# Substitutions in an antibody Fv against a gamma carbonic anhydrase family protein

The starting design was an antibody Fv that sat across loops and a short stretch of strand on a gamma carbonic anhydrase family protein from Candidatus Marinimicrobia. All structures and binding changes described here were predicted by computation, not observed experimentally.

Target sequence: MIIRPYQGKTPKIHPTAWIAENAVIIGDVEIGPRVNIWYNVVIRGDLNRIVIGAETNVQDGVIIHVESEDGPCLIGKRVTVGHAAIVHGCRVGDHALIGMGATVLSWADLGAGCLIAGNALIKEREIVPARTLWAGVPAKQRGEVNDEMFSRMSEGCDHYLHLADEYQRQDS

Starting design: VH: EVQLVQSGGGLVKPGGSLRLSCAASGITLDDATISWVRQAPGKGLEWVSVIMVSDFISYADSVKGRFTISRDNSKNTLYLQMNSLRAEDTAVYYCARIHLEDKSSRPFEYWGQGTLVTVSS VL: DIQMTQSPSSLSASVGDRVTITCRASQSIKKFVNWYQQKPGKAPKLLIYAADNLHSGVPSRFSGSGSETEFTLTISSLHPDDFATYYCQQTKGFFLTTFGQGTKVEIK

Predicted structure:
């Protein structure tokens, strides 16, 4: 893995986090407990800070970046960031699921437990209410996240925690 | 109809504490970004704090460490806990909700009626 | 931080007058400006959002214009109900919103 400071700010990575060997993490980045960061991920906290809450999974090829003007990227706990998603200068509430290939643009505010469908585009400054389902380019609200869907999202998060433990055992 | 009904103000001595309440109807607070905005007597509007739909919170530098914003979704109510109050905190305090998604400029569309807080010896 | 400077601080006008209030930002804020009206003892009321969009229920005599650093609120023909204080607000970022210091419109 590549861990690089930027302008005197070094990534702070909780000891229980698991990070794939080819992930790149730069600058003002805080990685919480049991966060698992998969292959080809780039997290670049140079122009502003990035925070990733506990038990969040950041899947293969995800890009996380920021905006200098009031645009840190703050991601809550137990969030799923699907393969190849782009999460840029925005706020992601706890338990949210960002589908694979989705793009979340700067200053967007994603409510807790929301579900962003695969390949969806969340426009700059968009507000996604809690427990809502959004899809399309540009994304629109398509439904609600009911308790059954929320439970499946939680199970997915638990699956990644288990998988990260398996990978860690193989590394030791 | 959207309404924001405020309570909890009053007279308090410097160093004291108060908790302001803002009860919402016609909207659910967990799907809203909502702020506290204050206005000192004869002065302009000053933003104080925000809680977002993502539950991320921010404060104005003048109140950071002393004020705490929170919401109770079961009561559909926003709170501002104000500790270590100073004379310069004397103001009418408003809760204000920004418009959802279709307005990129994030205007404060709905306002509470205002609650006076007086900090005086 | 982005500072918003309103001018004038106050003005006197008669019913029927055209009134123009200017707000300048310390840096470019695109069109992320809102305008509010406030009467004594009342909460502010949204008039214009995103520089030039009229909020629902606001009379058409109100209009907004501008972009980047200079913004204008215009009342084409002043009504008795329009004597109030007016504020601009910038919302370019997420957490840091600031208001202009206000412009009081008084009866002449």
């Amino acid at each position: 893995m590549i861990i690089r400071p930027y302008q005197g700010k070094t990534p702070k990575i909780h000891p229980t986090a698991w990070i794939a060997e080819n992930a790149v993490i730069i600058g003002d980045v805080e990685i919480g407990p049991r966060v698992n960061i998969w292959y080809n991920v780039v997290i670049r906290g140079d122009l502003n800070r990035i925070v990733i809450g506990a038990e969040t999974n950041v899947q293969d090829g995800v890009i996380i970046h920021v905006e200098s003007e009031d645009g840190p990227c703050l991601i809550g706990k137990r969030v799923t960031v699907g393969h190849a998603a782009i999460v840029h200068g925005c706020r992601v509430g706890d338990h949210a699921l960002i589908g694979m290939g989705a793009t979340v643009l700067s200053w967007a505010d994603l409510g807790a437990g929301c579900l962003i469908a695969g390949n969806a585009l969340i426009k700059e400054r968009e507000i996604v209410p809690a427990r809502t389902l959004w899809a399309g380019v540009p994304a629109k609200q398509r439904g609600e996240v009911n308790d059954e869907m929320f439970s499946r999202m939680s199970e997915g998060c638990d699956h990644y925690l288990h998988l990260a433990d398996e990978y860690q055992r193989q590394d030791s | 109809e959207v309404q924001l009904v405020q309570s909890g103000g009053g007279l308090v001595k410097p160093g004291g504490s108060l908790r302001l309440s803002c009860a919402a109807s016609g909207i659910t607070l967990d799907d809203a970004t909502i702020s506290w905005v204050r206005q000192a007597p004869g002065k302009g509007l000053e933003w104080v704090s925000v809680i977002m739909v993502s539950d991320f919170i921010s404060y104005a530098d003048s109140v950071k460490g002393r004020f705490t914003i929170s919401r109770d979704n079961s009561k559909n109510t926003l709170y501002l806990q104000m500790n270590s109050l100073r004379a310069e905190d004397t103001a009418v305090y408003y809760c204000a909700r920004i418009h959802l998604e279709d307005k990129s400029s994030r205007p404060f569309e709905y306002w509470g009626q205002g609650t006076l807080v007086t900090v005086s010896s | 931080d982005i500072q918003m400077t309103q001018s004038p601080s106050s003005l006197s006008a008669s019913v029927g007058d055209r009134v123009t209030i200017t707000c300048r930002a310390s840096q470019s804020i695109k069109k992320f400006v809102n305008w509010y009206q406030q009467k004594p003892g009342k909460a502010p009321k949204l008039l214009i959002y995103a520089a030039d969009n009229l909020h629902s229920g606001v009379p058409s005599r109100f209009s907004g214009s501008g972009s980047e650093t200079e913004f204008t609120l215009t009342i084409s023909s002043l009504h008795p109900d329009d004597f109030a204080t007016y504020y601009c607000q910038q919302t370019k970022g997420f957490f840091l919103t600031t208001f202009g210091q206000g412009t009081k419109v008084e009866i002449k």

Numbering runs sequentially along each chain rather than following an antibody scheme. Binder residues are marked VH or VL, and unmarked residues belong to the target.

In CDR-H2, VH Val53 and VH Ser54 hydrogen-bonded to target Asp109, while VH Phe56 lay against Leu74, Ile75 and Arg91. CDR-H3, CDR-L1 and CDR-L3 converged on target Arg125, and CDR-L3 also reached the acidic pair Glu69 and Asp70.

## VH Ser58Phe + VL Phe32Tyr

VH Ser58Phe + VL Phe32Tyr left the Fv a stronger predicted binder. The serine had made no consistent contact, whereas VH Phe58 reached target Leu74, plausibly burying more nonpolar surface. VL Tyr32 kept an aromatic ring against Arg125. Their contributions could not be separated, and both were carried forward.

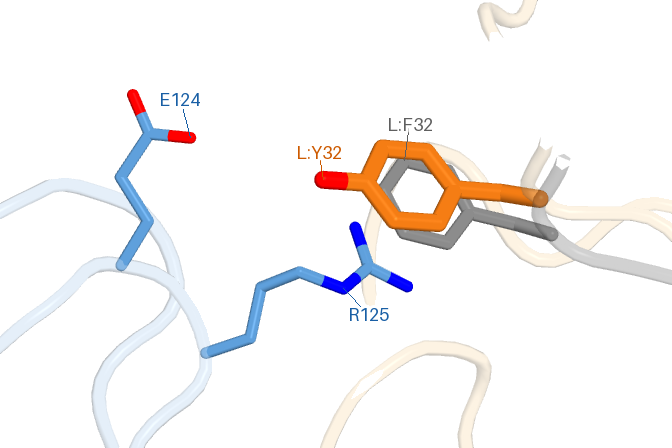
VL Phe32Tyr beside target Glu124 and Arg125, with the old side chain in gray, the new one in orange and target residues in blue. The close-ups each come from a single predicted structure, whose polar contacts are dashed; the text counts only contacts that most of the models share.

## VH Phe58Asn + VH Leu100Phe + VL Tyr32Arg

Introducing VH Phe58Asn + VH Leu100Phe + VL Tyr32Arg gave far looser modelled binding than the best design so far. VH Asn58 lost target Leu74, and VH Phe100 did not keep the leucine's contact with Ile127. VL Arg32 still met Arg125, but set one positive charge beside another. Lost packing and repulsion may both have contributed, and the candidate was discarded.

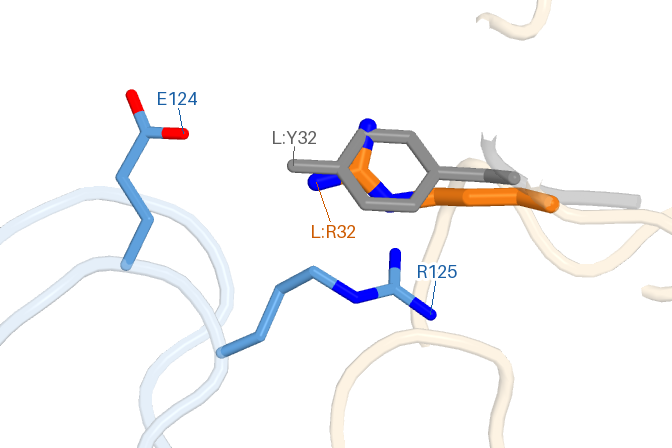
VL Tyr32Arg beside target Glu124 and Arg125.

## VH Met52Asp + VL Leu96Lys

According to the model, VH Met52Asp + VL Leu96Lys probably impaired recognition severely. The methionine had rested against target Arg91 and Asp109, but the aspartate only grazed Arg91. Neighbouring VH Val53 lost its hydrogen bond to Asp109, although other CDR-H2 contacts appeared. VL Lys96 preserved the leucine's contacts with Asp70, so a carboxylate near acidic Asp109 was the likelier cause. Neither substitution was kept.

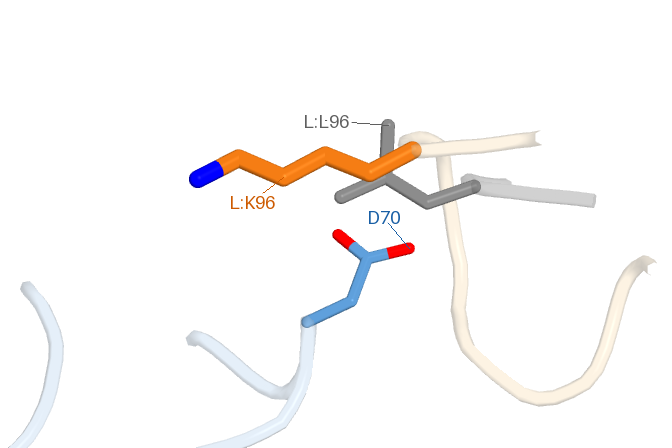
VL Leu96Lys beside target Asp70.

## VH Ser54Thr + VL Phe95Tyr

Following VH Ser54Thr + VL Phe95Tyr, the complex showed impaired predicted binding. VH Thr54 touched target Arg91, Gly93 and Asp109 but lacked the serine's hydrogen bonds to Asp109, perhaps because its added methyl group altered the fit. VL Tyr95 lost the phenylalanine's contacts with Asp70 and Pro72. Hydrogen bonding thus suffered at both aspartates, and the candidate was set aside.

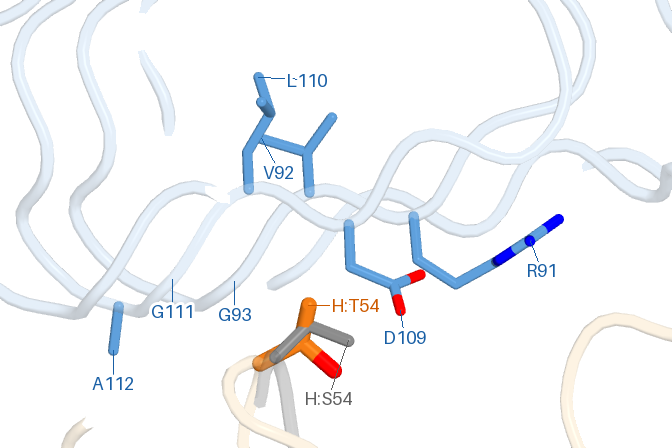
VH Ser54Thr with target Arg91, Gly93, Asp109 and their neighbours.

## VH Phe56Leu + VL Tyr32Gln

The candidate carrying VH Phe56Leu + VL Tyr32Gln was predicted to bind far more loosely than the best design so far and was dropped. It could not be placed reliably on the target, so its contacts were unknown. One ring had covered Leu74, Ile75 and Arg91, and the other Arg125, suggesting that at least one of these broad aromatic surfaces mattered.

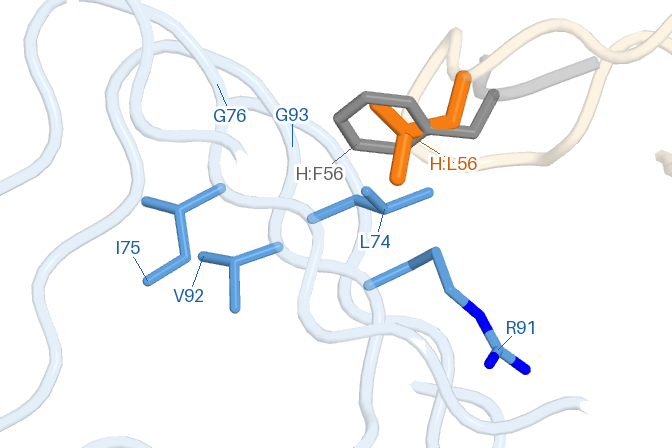
VH Phe56Leu with target Leu74, Ile75, Arg91 and their neighbours.

## VH Ile98Phe + VL Phe95Trp

With VH Ile98Phe + VL Phe95Trp, the computed grip on the target was about as tight as before. VH Phe98 settled against target Ile127, which the isoleucine had only brushed. VL Trp95 stayed against Asp70 and Pro72 but lost the backbone hydrogen bond to Asp70. Gain and loss may have cancelled, and neither substitution was retained.

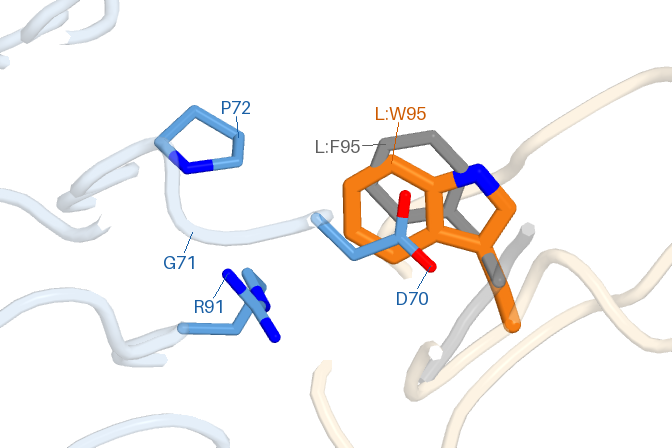
VL Phe95Trp beside target Asp70, Gly71, Pro72 and Arg91.

## VH Asp31Asn + VL Gly93Thr

VH Asp31Asn + VL Gly93Thr made the Fv a stronger binder in the model. Where the aspartate had found no lasting partner, neutral VH Asn31 met target Pro129 and Ala130 and hydrogen-bonded to the Ala130 backbone, a role suited to an amide that can both donate and accept. VL Thr93 lay against Asp70, which the glycine had scarcely reached. Although VL Phe95 and VL Leu96 lost their backbone bonds to Asp70, this candidate became the best design so far.

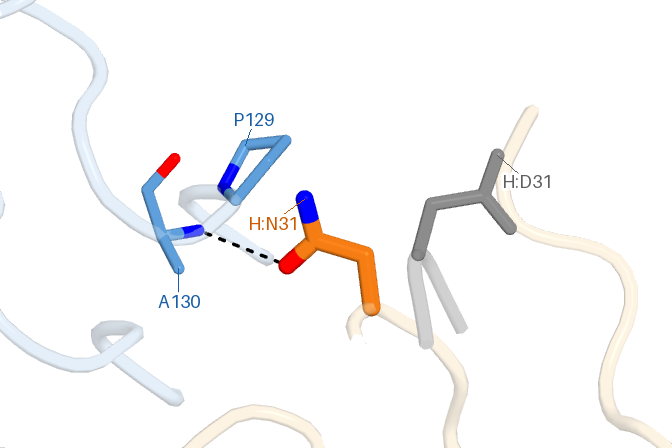
VH Asp31Asn beside target Pro129 and Ala130.

## VH Lys103His + VL Phe95Thr + VL Leu96Lys

When VH Lys103His + VL Phe95Thr + VL Leu96Lys was introduced, predicted binding tightened. The phenylalanine had simply leaned on target Asp70 and Pro72, whereas VL Thr95 bonded to Asp70 through both backbone and hydroxyl. Nearby, Glu69 gained a hydrogen bond from VL Gln27 and a salt bridge from VL Lys92.

Neither VH His103 nor VL Lys96 made persistent contact, so the threonine offered the most direct explanation, though it was never tested alone. The tolerance of VL Lys96 here also pointed to VH Met52Asp as the source of the earlier loss. All three substitutions were carried forward.

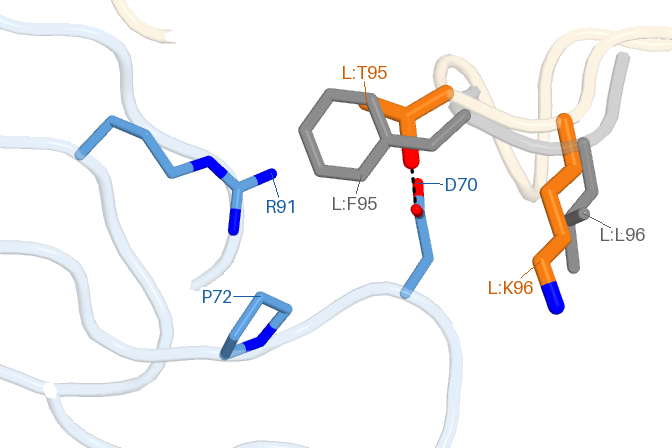
VL Phe95Thr + VL Leu96Lys with target Asp70, Pro72 and Arg91.

## VH Met52Leu + VL Phe94Tyr

By the model's estimate, VH Met52Leu + VL Phe94Tyr probably left recognition intact. VH Leu52 kept the contact with target Asp109 and added Arg91, while VL Tyr94 gained hydrogen bonds to Arg91 and the Trp107 backbone. However, VH Arg106 lost its own bond to that backbone and its packing against Arg125, which may have offset the gains. The pair was not adopted.

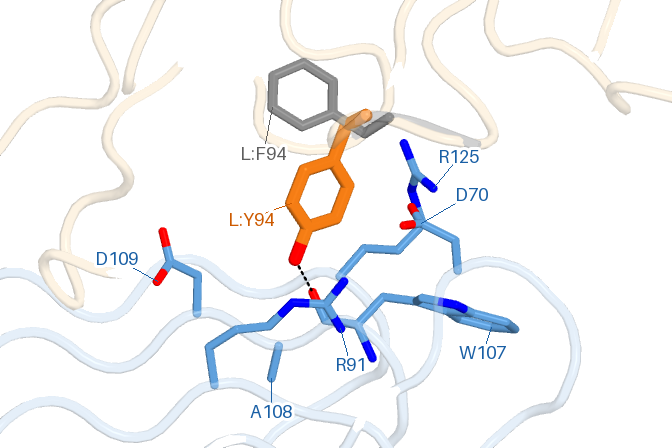
VL Phe94Tyr among target residues including Asp70, Arg91 and Trp107.

## VH Ser105Pro + VL Thr91Asp

After VH Ser105Pro + VL Thr91Asp, the complex showed essentially unchanged computed binding. The proline, like the serine, only skimmed target Arg125. VL Asp91 retained the backbone bond to Arg125 and added a salt bridge, whose benefit may have been spent on stripping water from the charges. The best design so far stood.

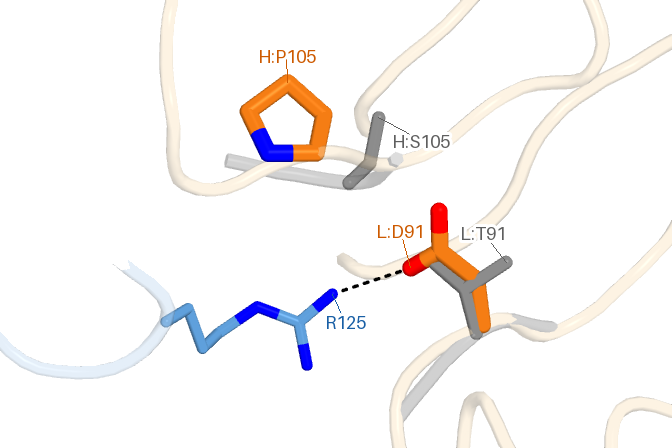
VL Thr91Asp + VH Ser105Pro beside target Arg125.

## VH Met52Leu + VL Lys30Arg

For VH Met52Leu + VL Lys30Arg, the predicted outcome was binding on a par with the best design so far. The leucine again touched target Arg91 as well as Asp109, and VL Arg30 just reached Glu124, where the lysine had made no stable contact. Both substitutions conserved side-chain character, and neither was carried forward.

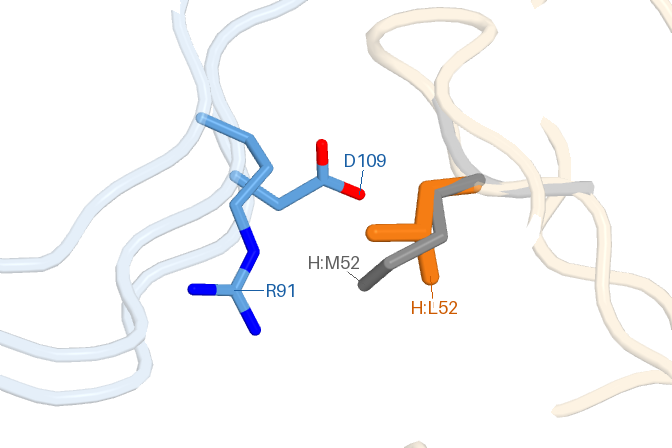
VH Met52Leu beside target Arg91 and Asp109.

## VH Asn31Tyr + VH Phe56Asp + VL Thr95Asn

The modelled grip of the VH Asn31Tyr + VH Phe56Asp + VL Thr95Asn candidate was far looser than before. No trustworthy binding arrangement emerged, so only the former contacts offered clues. The substitutions replaced side chains bonded to target Ala130 and Asp70, and put a charge where a ring had covered nonpolar Leu74 and Ile75. Any of these could have been costly, and the candidate was rejected.

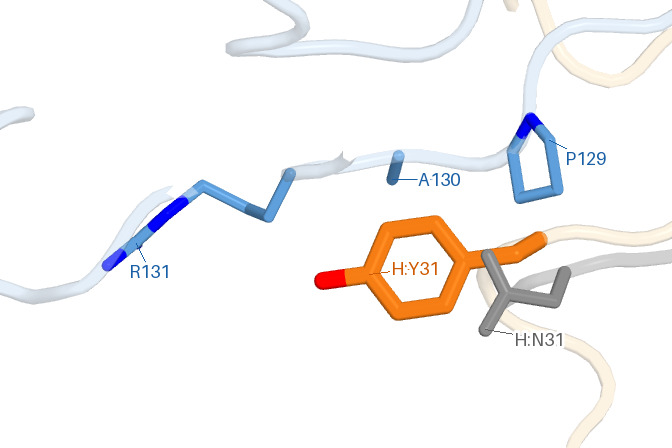
VH Asn31Tyr, laid onto the earlier design's pose, with target Pro129, Ala130 and Arg131.

## VH Thr33Pro + VL Phe94Tyr

VH Thr33Pro + VL Phe94Tyr left the Fv a roughly equal predicted binder. The threonine had hardly touched target Asp109, and VH Pro33 instead met Ile127, but VH Asn31 lost its bond to Ala130. VL Tyr94 kept only the backbone bond to Asp70, suggesting that its earlier extra bonds depended on context. Neither substitution was kept.

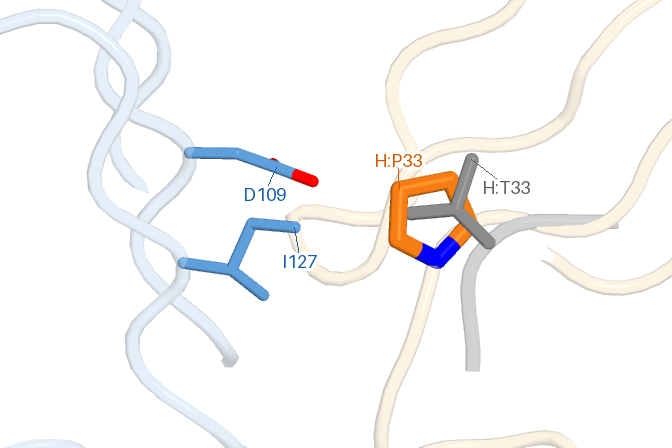
VH Thr33Pro beside target Asp109 and Ile127.

## VH Asn31Gly + VH Ser104Arg + VL Lys92Tyr

On introducing VH Asn31Gly + VH Ser104Arg + VL Lys92Tyr, expected binding held about steady. VH Gly31 gave up target Pro129 and Ala130, while VH Arg104 preserved the backbone bond to Arg125. VL Tyr92 rested on Glu69 but lacked the lysine's salt bridge there and its backbone bond to Arg125. The contacts did not explain why these losses were tolerated, and the candidate was not adopted.

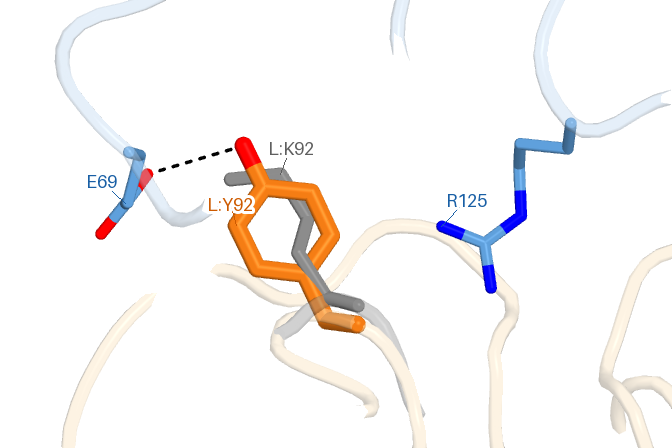
VL Lys92Tyr beside target Glu69 and Arg125.

## The final design and the target's preferences

The best design overall combined VH Asp31Asn + VH Ser58Phe + VH Lys103His with VL Phe32Tyr + VL Gly93Thr + VL Phe95Thr + VL Leu96Lys. It was predicted to bind far better than the starting design, with a confidently modelled interface.

Final design: VH: EVQLVQSGGGLVKPGGSLRLSCAASGITLDNATISWVRQAPGKGLEWVSVIMVSDFIFYADSVKGRFTISRDNSKNTLYLQMNSLRAEDTAVYYCARIHLEDHSSRPFEYWGQGTLVTVSS VL: DIQMTQSPSSLSASVGDRVTITCRASQSIKKYVNWYQQKPGKAPKLLIYAADNLHSGVPSRFSGSGSETEFTLTISSLHPDDFATYYCQQTKTFTKTTFGQGTKVEIK

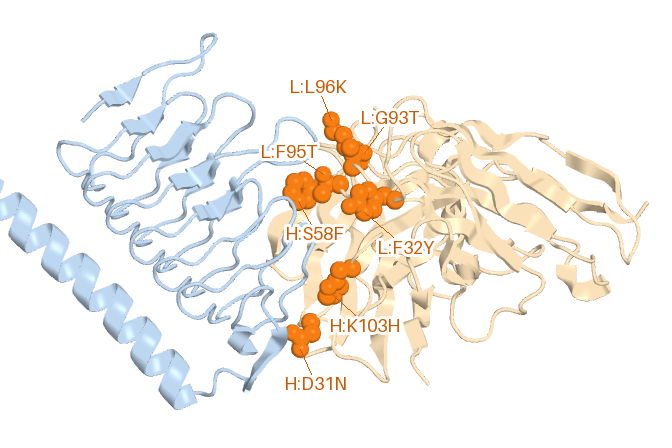
The final complex, with the target in pale blue, the binder in pale orange and side chains that differ from the start as orange spheres.

The predictions favored aromatic rings at VH 56 and VH 58 over the nonpolar patch around target Leu74, and another at VL 32 against Arg125. At the target's aspartates they favored small hydrogen-bonding side chains, serine at VH 54 for Asp109 and threonine at VL 95 for Asp70, supported by backbone bonds. Methionine or leucine suited VH 52, and asparagine at VH 31 extended the interface to Ala130 without appearing essential.

Because substitutions always came in groups, these preferences remained inferences. Extra bulk or an added salt bridge did not reliably help. The predictions disfavored candidates that removed the VH 56 ring, disrupted hydrogen bonding to Asp109, or brought like charges together through aspartate at VH 52 or arginine at VL 32.